A binder for this site on the high frequency lysogenization protein HflD homolog, from Gammaproteobacteria, faced two kinds of chemistry side by side. Helices offered nonpolar side chains to cover, while a neighbouring loop carried acidic groups, which are costly to shield from water unless given polar partners.

The target sequence: MNYHHITLSLAGVFQGIHQVIRIVDSGYENESELEPLLHSLLKLEADDVIDIYGSVSHVERGLTLIRDQLQHGASGKSPVLGRYVATVLNLERQLSKQSGMLDVIAARITNIKRLTEHTNVLDETILKAIADLYTDTISNLNLRIQVVGNPERLKQPLIQNKIRSALFCSIRSAVLWRQLGGKRRQLIFQRKHLVSTANEILESINTPYTR

The starting nanobody: QVQLQESGGGLVQAGGSLRLSCAASERISRFMAMGWFRQGPGKEREFAAAISLLSGKTYYADSVKGRFTISRDNDKNTVYLQMNSLKPDDTAVYYCAARRPLWGLFSRSESSYDYWGQGTQVTVSS

Predicted structure:
């Protein structure tokens, strides 16, 4: 069990949910924090965890969120963040039992990835393709994430597409997290270990790479 | 129900060659990866080679690198293992395996493969 890898993948989950919250609250994602996650969603295979995200620094926000959230009591620093993360982990577990749905996702992601050869991954057409796939698959699971916010903003198609894309990125990271030995009990009983691991990784980002 | 059928095993002299085939009962493009494991007399089953069916990237155990070549034919739903410069230590039952799960990391572990053939014997005489 590699706790660095578990913590990196969990950071991907937290970072995607953070983008959902930003989009709900302001209408805008942080592109530098979302873009690596979108690439991770479209990457159906890799040899190593770091290759999924491209760089450890690409999940720096998620690592910070883990540290800050898990240092606080059972509810965490942000109850909304905690609830969405828990729901994503439950959604992933349901998804893992749906072999037909996983086949659809793989085929559609292959097509979307081809489109990104000529179109930026943040482009509205790519976000719509990802969101349509979410609607055709994840939205048919028995559990739904209820995103609460300003109805006038949340009814806009682009906002919906961004939220669904960010949610999908978190689910993708949850798949990796479970594969790496991530368990929900770690978020309850091993919080200090996760926090110390996140700190170790964050310190490596802030240290010169010549080591 | 996915079925994998190996063929091409047999007896060969050291320095010789064999080509193993693994035919799948469905389109191999629906798997993330296919590969070969082998179990020699009195040994545990070990990874030999694999190919990503998404990217075409190939992976080899150090013991076979440079001598074995894995390839695929999507039209025939078949993966091949070309084995050259065979050694007595290559004597084993060779198993075809396939992996379906989405968003996975590549793994040399047999626990990462969901479907298995029955195996074909390769015997390399000195």
């Amino acid at each position: 069990m590699n706790y660095h890898h578990i913590t990196l993948s969990l950071a991907g989950v937290f970072q995607g949910i953070h983008q959902v919250i930003r989009i709900v609250d302001s209408g805008y994602e942080n592109e530098s924090e979302l873009e690596p996650l979108l690439h991770s969603l479209l990457k159906l295979e890799a040899d190593d965890v770091i290759d999924i995200y491209g760089s450890v620094s690409h999940v720096e926000r998620g690592l910070t969120l883990i540290r800050d959230q898990l240092q606080h009591g059972a509810s965490g620093k942000s109850p909304v963040l905690g609830r969405y993360v828990a729901t994503v982990l439950n959604l992933e577990r349901q998804l893992s039992k749906q072999s037909g749905m996983l086949d659809v996702i793989a085929a559609r992601i292959t097509n979307i990835k081809r489109l990104t050869e000529h179109t930026n991954v943040l482009d509205e057409t790519i976000l719509k393709a990802i969101a349509d796939l979410y609607t055709d698959t994840i939205s048919n699971l028995n559990l739904r994430i209820q995103v609460v916010g300003n109805p006038e903003r949340l009814k806009q198609p682009l906002i919906q597409n961004k939220i669904r894309s960010a949610l999908f990125c978190s689910i993708r990271s949850a798949v990796l997290w479970r594969q790496l030995g991530g368990k929900r009990r770690q978020l309850i009983f091993q919080r200090k270990h996760l926090v110390s691991t996140a700190n170790e990784i964050l310190e490596s980002i802030n240290t010169p790479y010549t080591r | 129900q996915v079925q994998l059928q190996e063929s091409g095993g047999g007896l060969v002299q050291a320095g010789g060659s064999l080509r193993l085939s693994c035919a799948a009962s469905e389109r191999i493009s629906r798997f993330m990866a296919m590969g070969w494991f082998r179990q020699g007399p009195g040994k545990e089953r070990e990874f030999a080679a694999a190919i990503s069916l998404l990217s075409g990237k190939t992976y080899y155990a150090d013991s076979v690198k440079g001598r074995f070549t894995i390839s695929r034919d999507n039209d025939k739903n078949t993966v091949y293992l070309q084995m050259n410069s065979l050694k007595p230590d290559d004597t084993a039952v060779y198993y075809c395996a396939a992996r379906r799960p989405l968003w996975g990391l590549f793994s040399r572990s047999e626990s990462s493969y969901d479907y298995w053939g029955q195996g074909t014997q390769v015997t390399v005489s000195s």

Every structure and binding effect described here was computed rather than measured. Residues are numbered sequentially along each chain, not by an antibody scheme. Mutations were always in the binder, and each mutant was built from and compared with the parent, the best design up to that point.

## Mutant 1: Ser52Phe, Phe106Tyr

Ser52, in the binding loop CDR2, hydrogen-bonded to target Glu45, and Phe106 in CDR3 paired its backbone with that of target Ala46. With Ser52Phe and Phe106Tyr, the binder was predicted to bind less tightly. Tyr106 kept the backbone bond, but Phe52 merely lay against Glu45. Replacing a hydroxyl with a nonpolar ring beside an acid was a plausible cost.

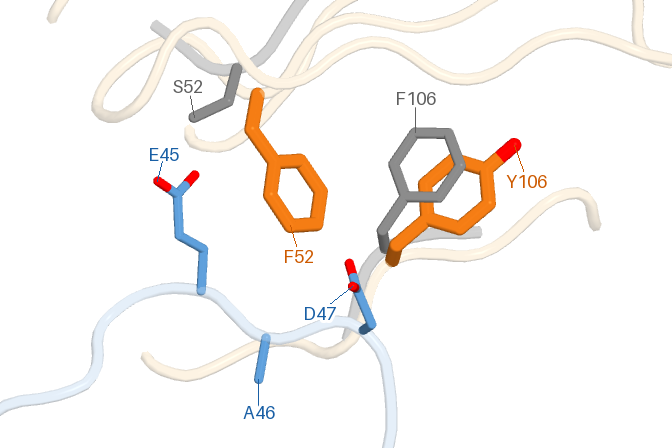
Ser52Phe and Phe106Tyr, with old side chains gray, new ones orange, and target Glu45, Ala46 and Asp47 blue. Here and below, any dashes link polar atoms that lie close in one sampled model; the text goes by what most predictions agree on, which may be fewer bonds.

## Mutant 2: Trp103Phe, Leu105Tyr

In CDR3, Trp103 sat among target Leu41, Leu44, Ile105, Ile109, Phe168, Arg172 and Val175, hydrogen-bonding to the Leu41 backbone. Binder Leu105 touched a patch including target Val49, Ile52 and Leu176. What these mutations did, basically, was reduce predicted binding. No reliable binding arrangement emerged. Phenylalanine lacks tryptophan's ring NH and tyrosine may have crowded the leucine site, but their effects could not be separated.

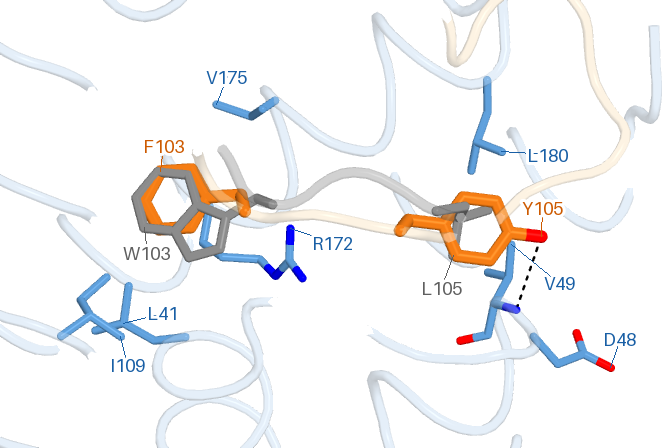
Trp103Phe and Leu105Tyr with target Leu41, Val49, Ile109 and Val175.

## Mutant 3: Met32Leu, Arg100Asn, Leu105Pro, Ser111Asp

Met32 in CDR1 touched target Leu44. In CDR3, Arg100 formed a salt bridge with target Asp103, Leu105 covered its nonpolar patch, and Ser111 had no lasting partner. The modeled complex suggested that these mutations loosened binding relative to the parent.

Leu32 shifted to target Glu45, Asn100 traded the bridge for contacts with target Ser96 and Leu102, and Pro105 lost target Ala46, Val49 and Gln179. New salt bridges, including one from Asp111 to target Lys183, apparently did not repay those losses.

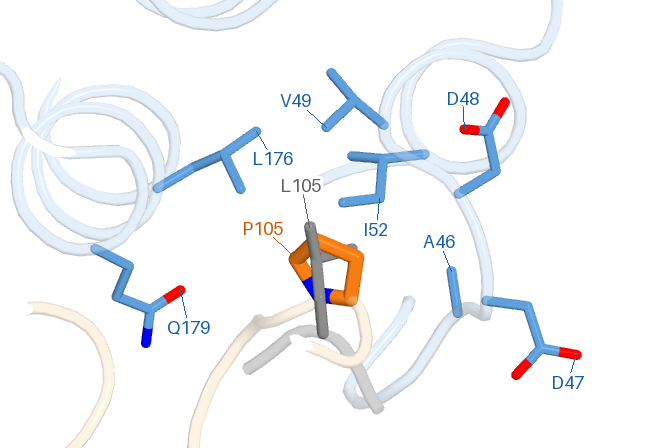
Leu105Pro with target Ala46, Val49, Ile52 and Leu176.

## Mutant 4: Met32Tyr, Lys57Arg, Arg100Asn, Phe106Tyr

Lys57 in CDR2 formed a salt bridge with target Asp47, while Met32, Arg100 and Phe106 met target Leu44, Asp103 and Ala46, respectively. With all four replaced, the modeled binder appeared to bind less tightly. Arg57 preserved its bridge, but Tyr32 and Asn100 found no steady partners, and Tyr106 only grazed Asp47. Binder Trp103 also lost backbone bonds, suggesting that CDR3 was less well seated.

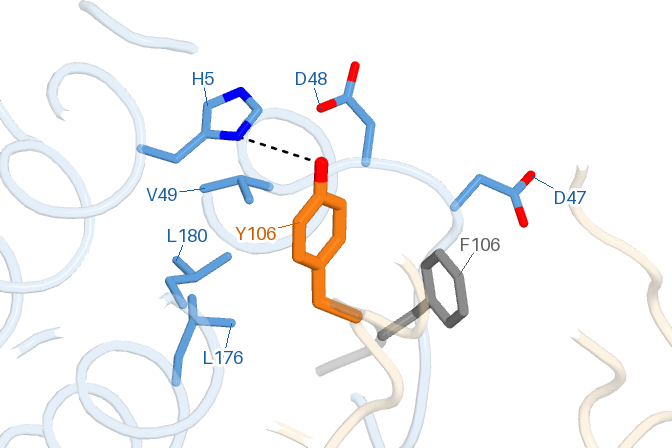
Phe106Tyr near target Asp47, Asp48 and Val49, with the parent laid onto the new pose.

## Mutant 5: Ser55Tyr, Trp103Val

Ser55 in CDR2 hydrogen-bonded to target Glu45, and Trp103 filled its largely nonpolar pocket. The effect of this pair was to reduce predicted binding greatly. The binder could not be placed with confidence. Valine is probably too small for that pocket, although losing the serine may also have mattered.

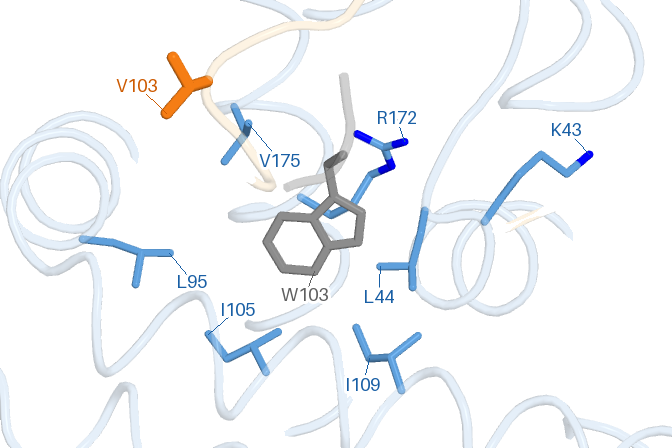
Trp103Val laid onto the parent's pose, among target Leu44, Ile105, Ile109 and Val175.

## Mutant 6: Ser52Val, Tyr59Gln

Ser52 bonded to target Glu45, while Tyr59, also in CDR2, rested against target Asp47 and hydrogen-bonded to it. Modeling suggested that these mutations loosened binding. The new contacts were uncertain, but valine's side chain cannot donate a hydrogen bond and glutamine lacks tyrosine's ring, so either could have weakened the hold on the acidic loop.

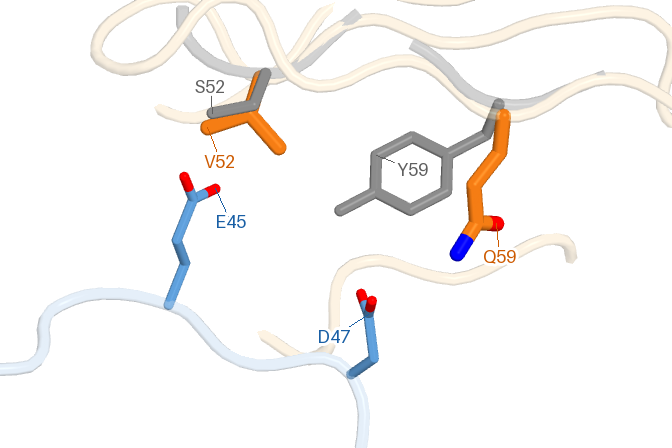
Ser52Val and Tyr59Gln laid onto the parent's pose, beside target Glu45 and Asp47.

## Mutant 7: Ser55Ala, Phe106Pro

Ser55 hydrogen-bonded to target Glu45, and the Phe106 backbone to target Ala46. With Ser55Ala and Phe106Pro, the binder was expected to bind less tightly. Its position was unresolved. Alanine has no hydroxyl and proline no backbone NH, so both bonds were plausibly at risk.

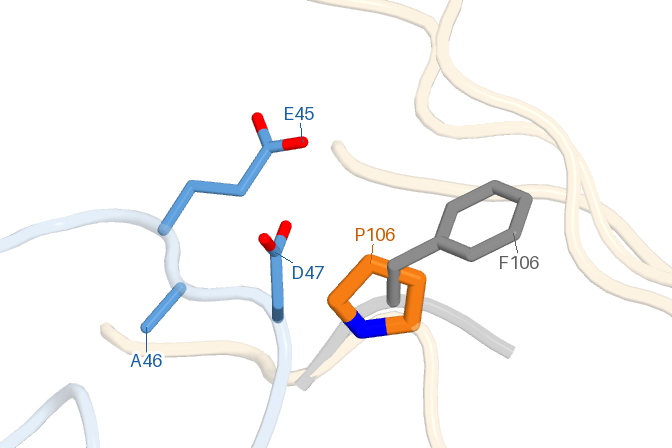
Phe106Pro with target Glu45, Ala46 and Asp47.

## Mutant 8: Ser52Asn, Trp103His

Ser52 engaged target Glu45, and Trp103 lay between the target's helices. What replacing them did was cut predicted binding sharply. There was no dependable complex to inspect. Histidine is smaller and more polar than tryptophan and probably suited the pocket poorly, though Asn52 may have contributed.

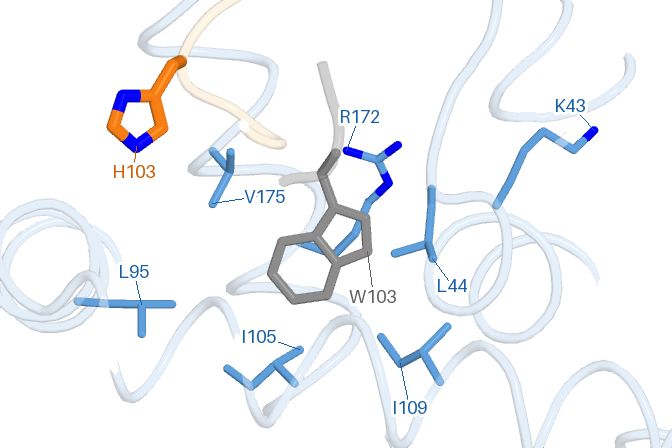
Trp103His laid onto the parent's pose, among target Leu44, Ile105, Ile109 and Val175.

## Mutant 9: Met32Gln, Ser52Arg

Met32 touched target Leu44, and Ser52 bonded to target Glu45. The modeled complex suggested that Met32Gln and Ser52Arg tightened binding, and both were carried forward.

Gln32 made no lasting contact, but Arg52 lay along Glu45 and formed a salt bridge with target Asp47. The backbones of binder Leu54 and Ser55 gained bonds to Glu45. A better match to the acidic loop seemingly outweighed some lost CDR3 contacts.

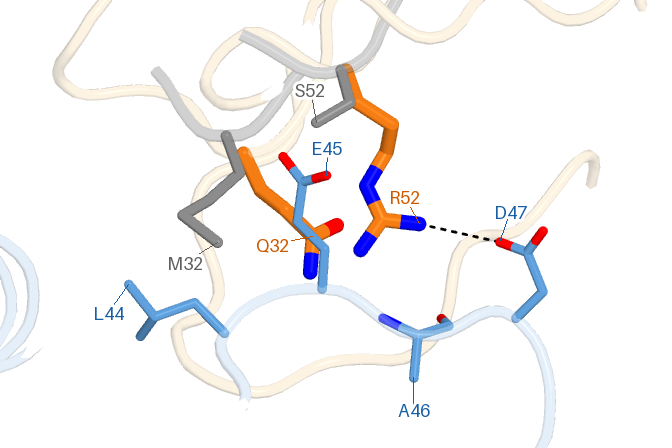
Met32Gln and Ser52Arg with target Leu44, Glu45 and Asp47.

## Mutant 10: Lys57Arg, Leu102Ala

In the new parent, Lys57 bridged to target Asp47. The binder's Leu102, in CDR3, touched the target's Leu102, Ile105 and Ala106, and its backbone bonded to target Gln179. With both mutations, the binder was predicted to bind less tightly. Arg57 kept the bridge, whereas Ala102 only brushed target Leu44. Lost nonpolar contact may have mattered in this combination, but neither mutation was tested alone.

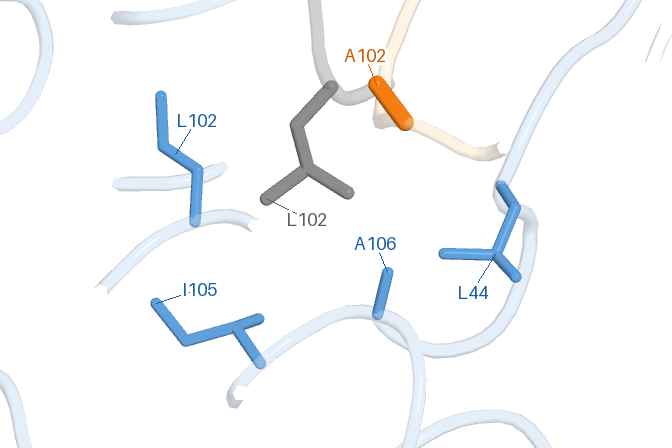
Binder Leu102Ala with target Leu44, Leu102, Ile105 and Ala106.

## Mutant 11: Arg52His, Leu105Val

Arg52 bridged to target Asp47, and Leu105 covered target Val49, Ile52 and Leu176. In essence, these mutations greatly reduced computed binding. His52 hydrogen-bonded to target Glu45, but the bridge disappeared, as did the CDR2 backbone bonds to Glu45. Val105 retained leucine's partners, which pointed toward CDR2, although the shorter side chain may also have fitted less snugly.

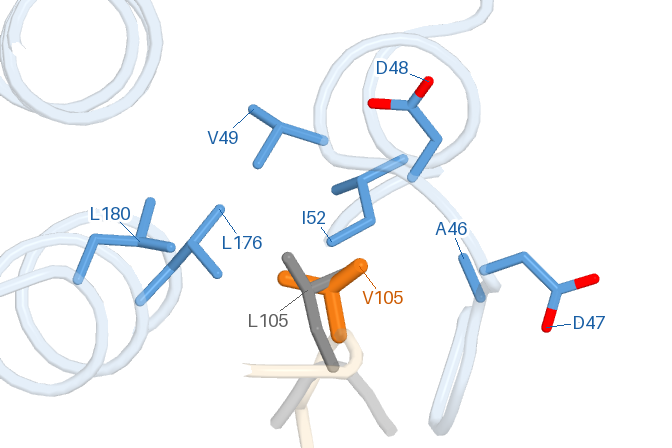
Leu105Val with target Ala46, Val49, Ile52 and Leu176.

## Mutant 12: Arg52Phe, Tyr59Trp, Gly104Ser, Phe106Tyr

Arg52 and Tyr59 held target Asp47, Gly104 in CDR3 skimmed target Leu44, Ala46 and Gln179, and Phe106 bonded to Ala46. Modeling suggested that these mutations loosened binding by a wide margin. No trustworthy arrangement resulted. Removing a positive charge while adding bulk around the acidic loop was one possible cause.

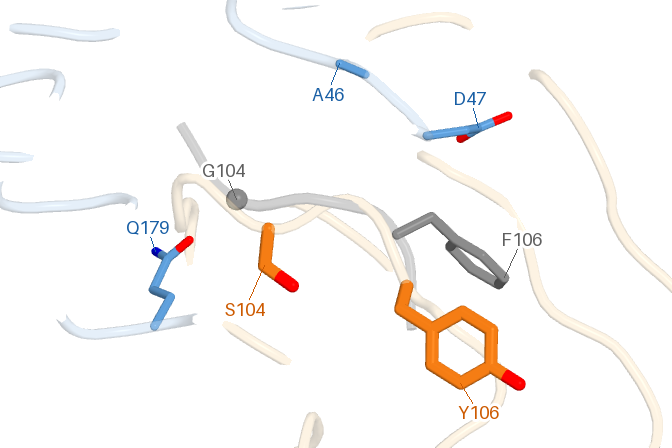
Gly104Ser and Phe106Tyr laid onto the parent's pose, near target Ala46, Asp47 and Gln179.

## Mutant 13: Lys57Arg, Phe106Asn

Lys57 paired with target Asp47, and Phe106 with the backbone of target Ala46. With Lys57Arg and Phe106Asn, the modeled binder appeared to bind far less tightly. Arg57 maintained the bridge, but Asn106 had no stable partner, and binder Leu54 lost target Leu44 and Glu45. In this parent, the pair seemed to unsettle the fit against the loop.

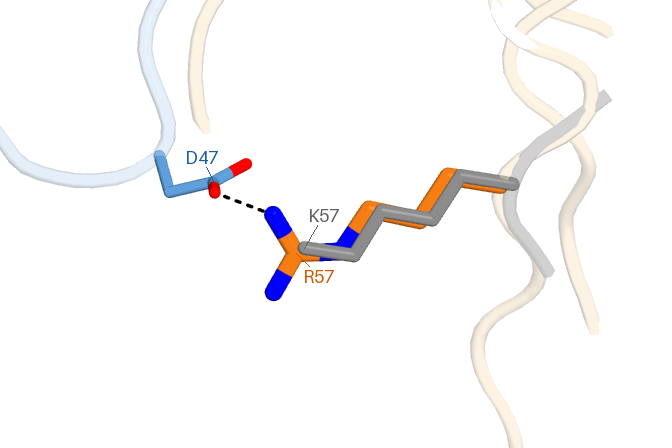
Lys57Arg and target Asp47, with the parent laid onto the new pose.

## Mutant 14: Leu102Ala, Ser112Phe

Binder Leu102 still touched target Leu102, Ile105 and Ala106, while Ser112 in CDR3 had no regular contact. What this pair did, basically, was boost predicted binding, making this mutant the parent.

Ala102 touched the target only lightly, and Phe112 found no steady partner. Elsewhere, Gln32 met target Glu45, and the Trp103 and Gly104 backbones bonded to target Gln179 and Leu44, respectively, while binder Arg30 lost its bridge to target Asp103. CDR3 may have resettled, but the mutated residues' own contacts did not explain the gain.

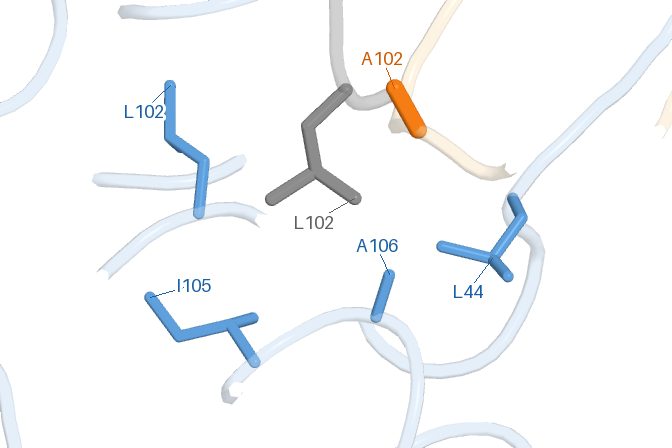
Binder Leu102Ala beside target Leu44, Leu102, Ile105 and Ala106.

## Mutant 15: Gln32Lys, Tyr59Asn

Gln32 rested against target Glu45, and Tyr59 bonded to target Asp47. The modeled complex suggested that these mutations loosened binding. Lys32 bonded to the backbone of target Leu44, but binder Gly104 lost its bond there, and Arg52 lost a bridge it had acquired to Glu45. Asn59 made no lasting contact, probably being too short to reach Asp47.

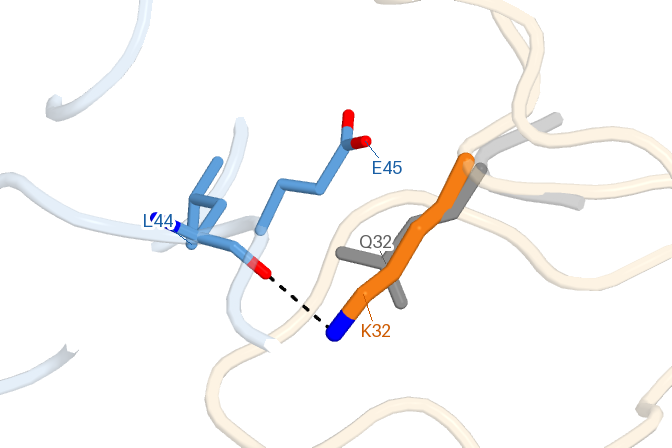
Gln32Lys with target Leu44 and Glu45.

## Mutant 16: Arg52Ser, Lys57Arg, Phe106Asn, Tyr113Val

Arg52 bridged to target Glu45 and Asp47, Lys57 shared Asp47, Phe106 bonded to target Ala46, and Tyr113 in CDR3 had no steady partner. With these four mutations, the binder was predicted to bind more tightly, and all were kept.

Ser52 and Ser55 again hydrogen-bonded to Glu45, and Arg57 held Asp47. Asn106 kept the backbone bond and added hydrogen bonds to both acids. Because Lys57Arg and Phe106Asn had fared badly alongside Arg52, the smaller serine may have made room for them, though positions 102, 112 and 113 also differed.

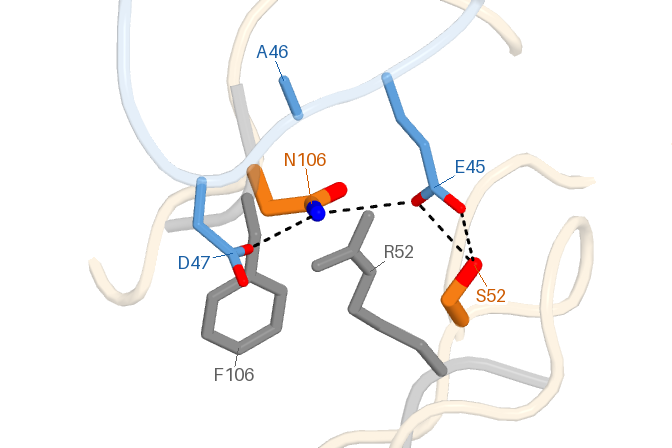
Arg52Ser and Phe106Asn with target Glu45, Ala46 and Asp47.

## What the predictions favored

Mutant 16 was the best design, with predicted binding far better than at the start. It carried Met32Gln, Lys57Arg, Leu102Ala, Phe106Asn, Ser112Phe and Tyr113Val, with position 52 back at serine.

Its sequence: QVQLQESGGGLVQAGGSLRLSCAASERISRFQAMGWFRQGPGKEREFAAAISLLSGRTYYADSVKGRFTISRDNDKNTVYLQMNSLKPDDTAVYYCAARRPAWGLNSRSESFVDYWGQGTQVTVSS

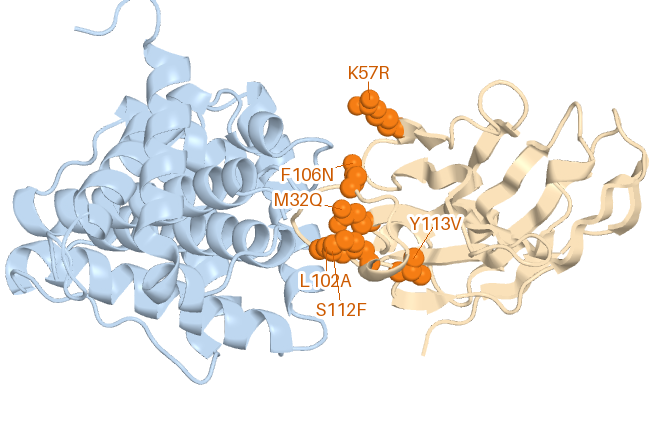
The whole final complex, with the target pale blue, the binder pale orange, and side chains that differ from the start as orange spheres.

On the target's nonpolar surface, the predictions favored Trp103 in the pocket and Leu105 on the adjoining patch, with the backbone at binder positions 104 and 106 bonded to target Leu44 and Ala46. Around target Glu45 and Asp47, they favored hydrogen-bond donors and positive charge: Ser55, Tyr59, and either Arg52 with Lys57 and Phe106 or, in the best design, Ser52 with Arg57 and Asn106. Binder Arg100 supplied the countercharge for target Asp103.

The predictions disfavored mutants that shrank Trp103, replaced Leu105, Tyr59, Ser55 or Arg100, or put a nonpolar side chain at position 52. Each of these lessons came from combined mutations, and context mattered: Lys57Arg, Leu102Ala and Phe106Asn all appeared in both predicted losses and predicted gains.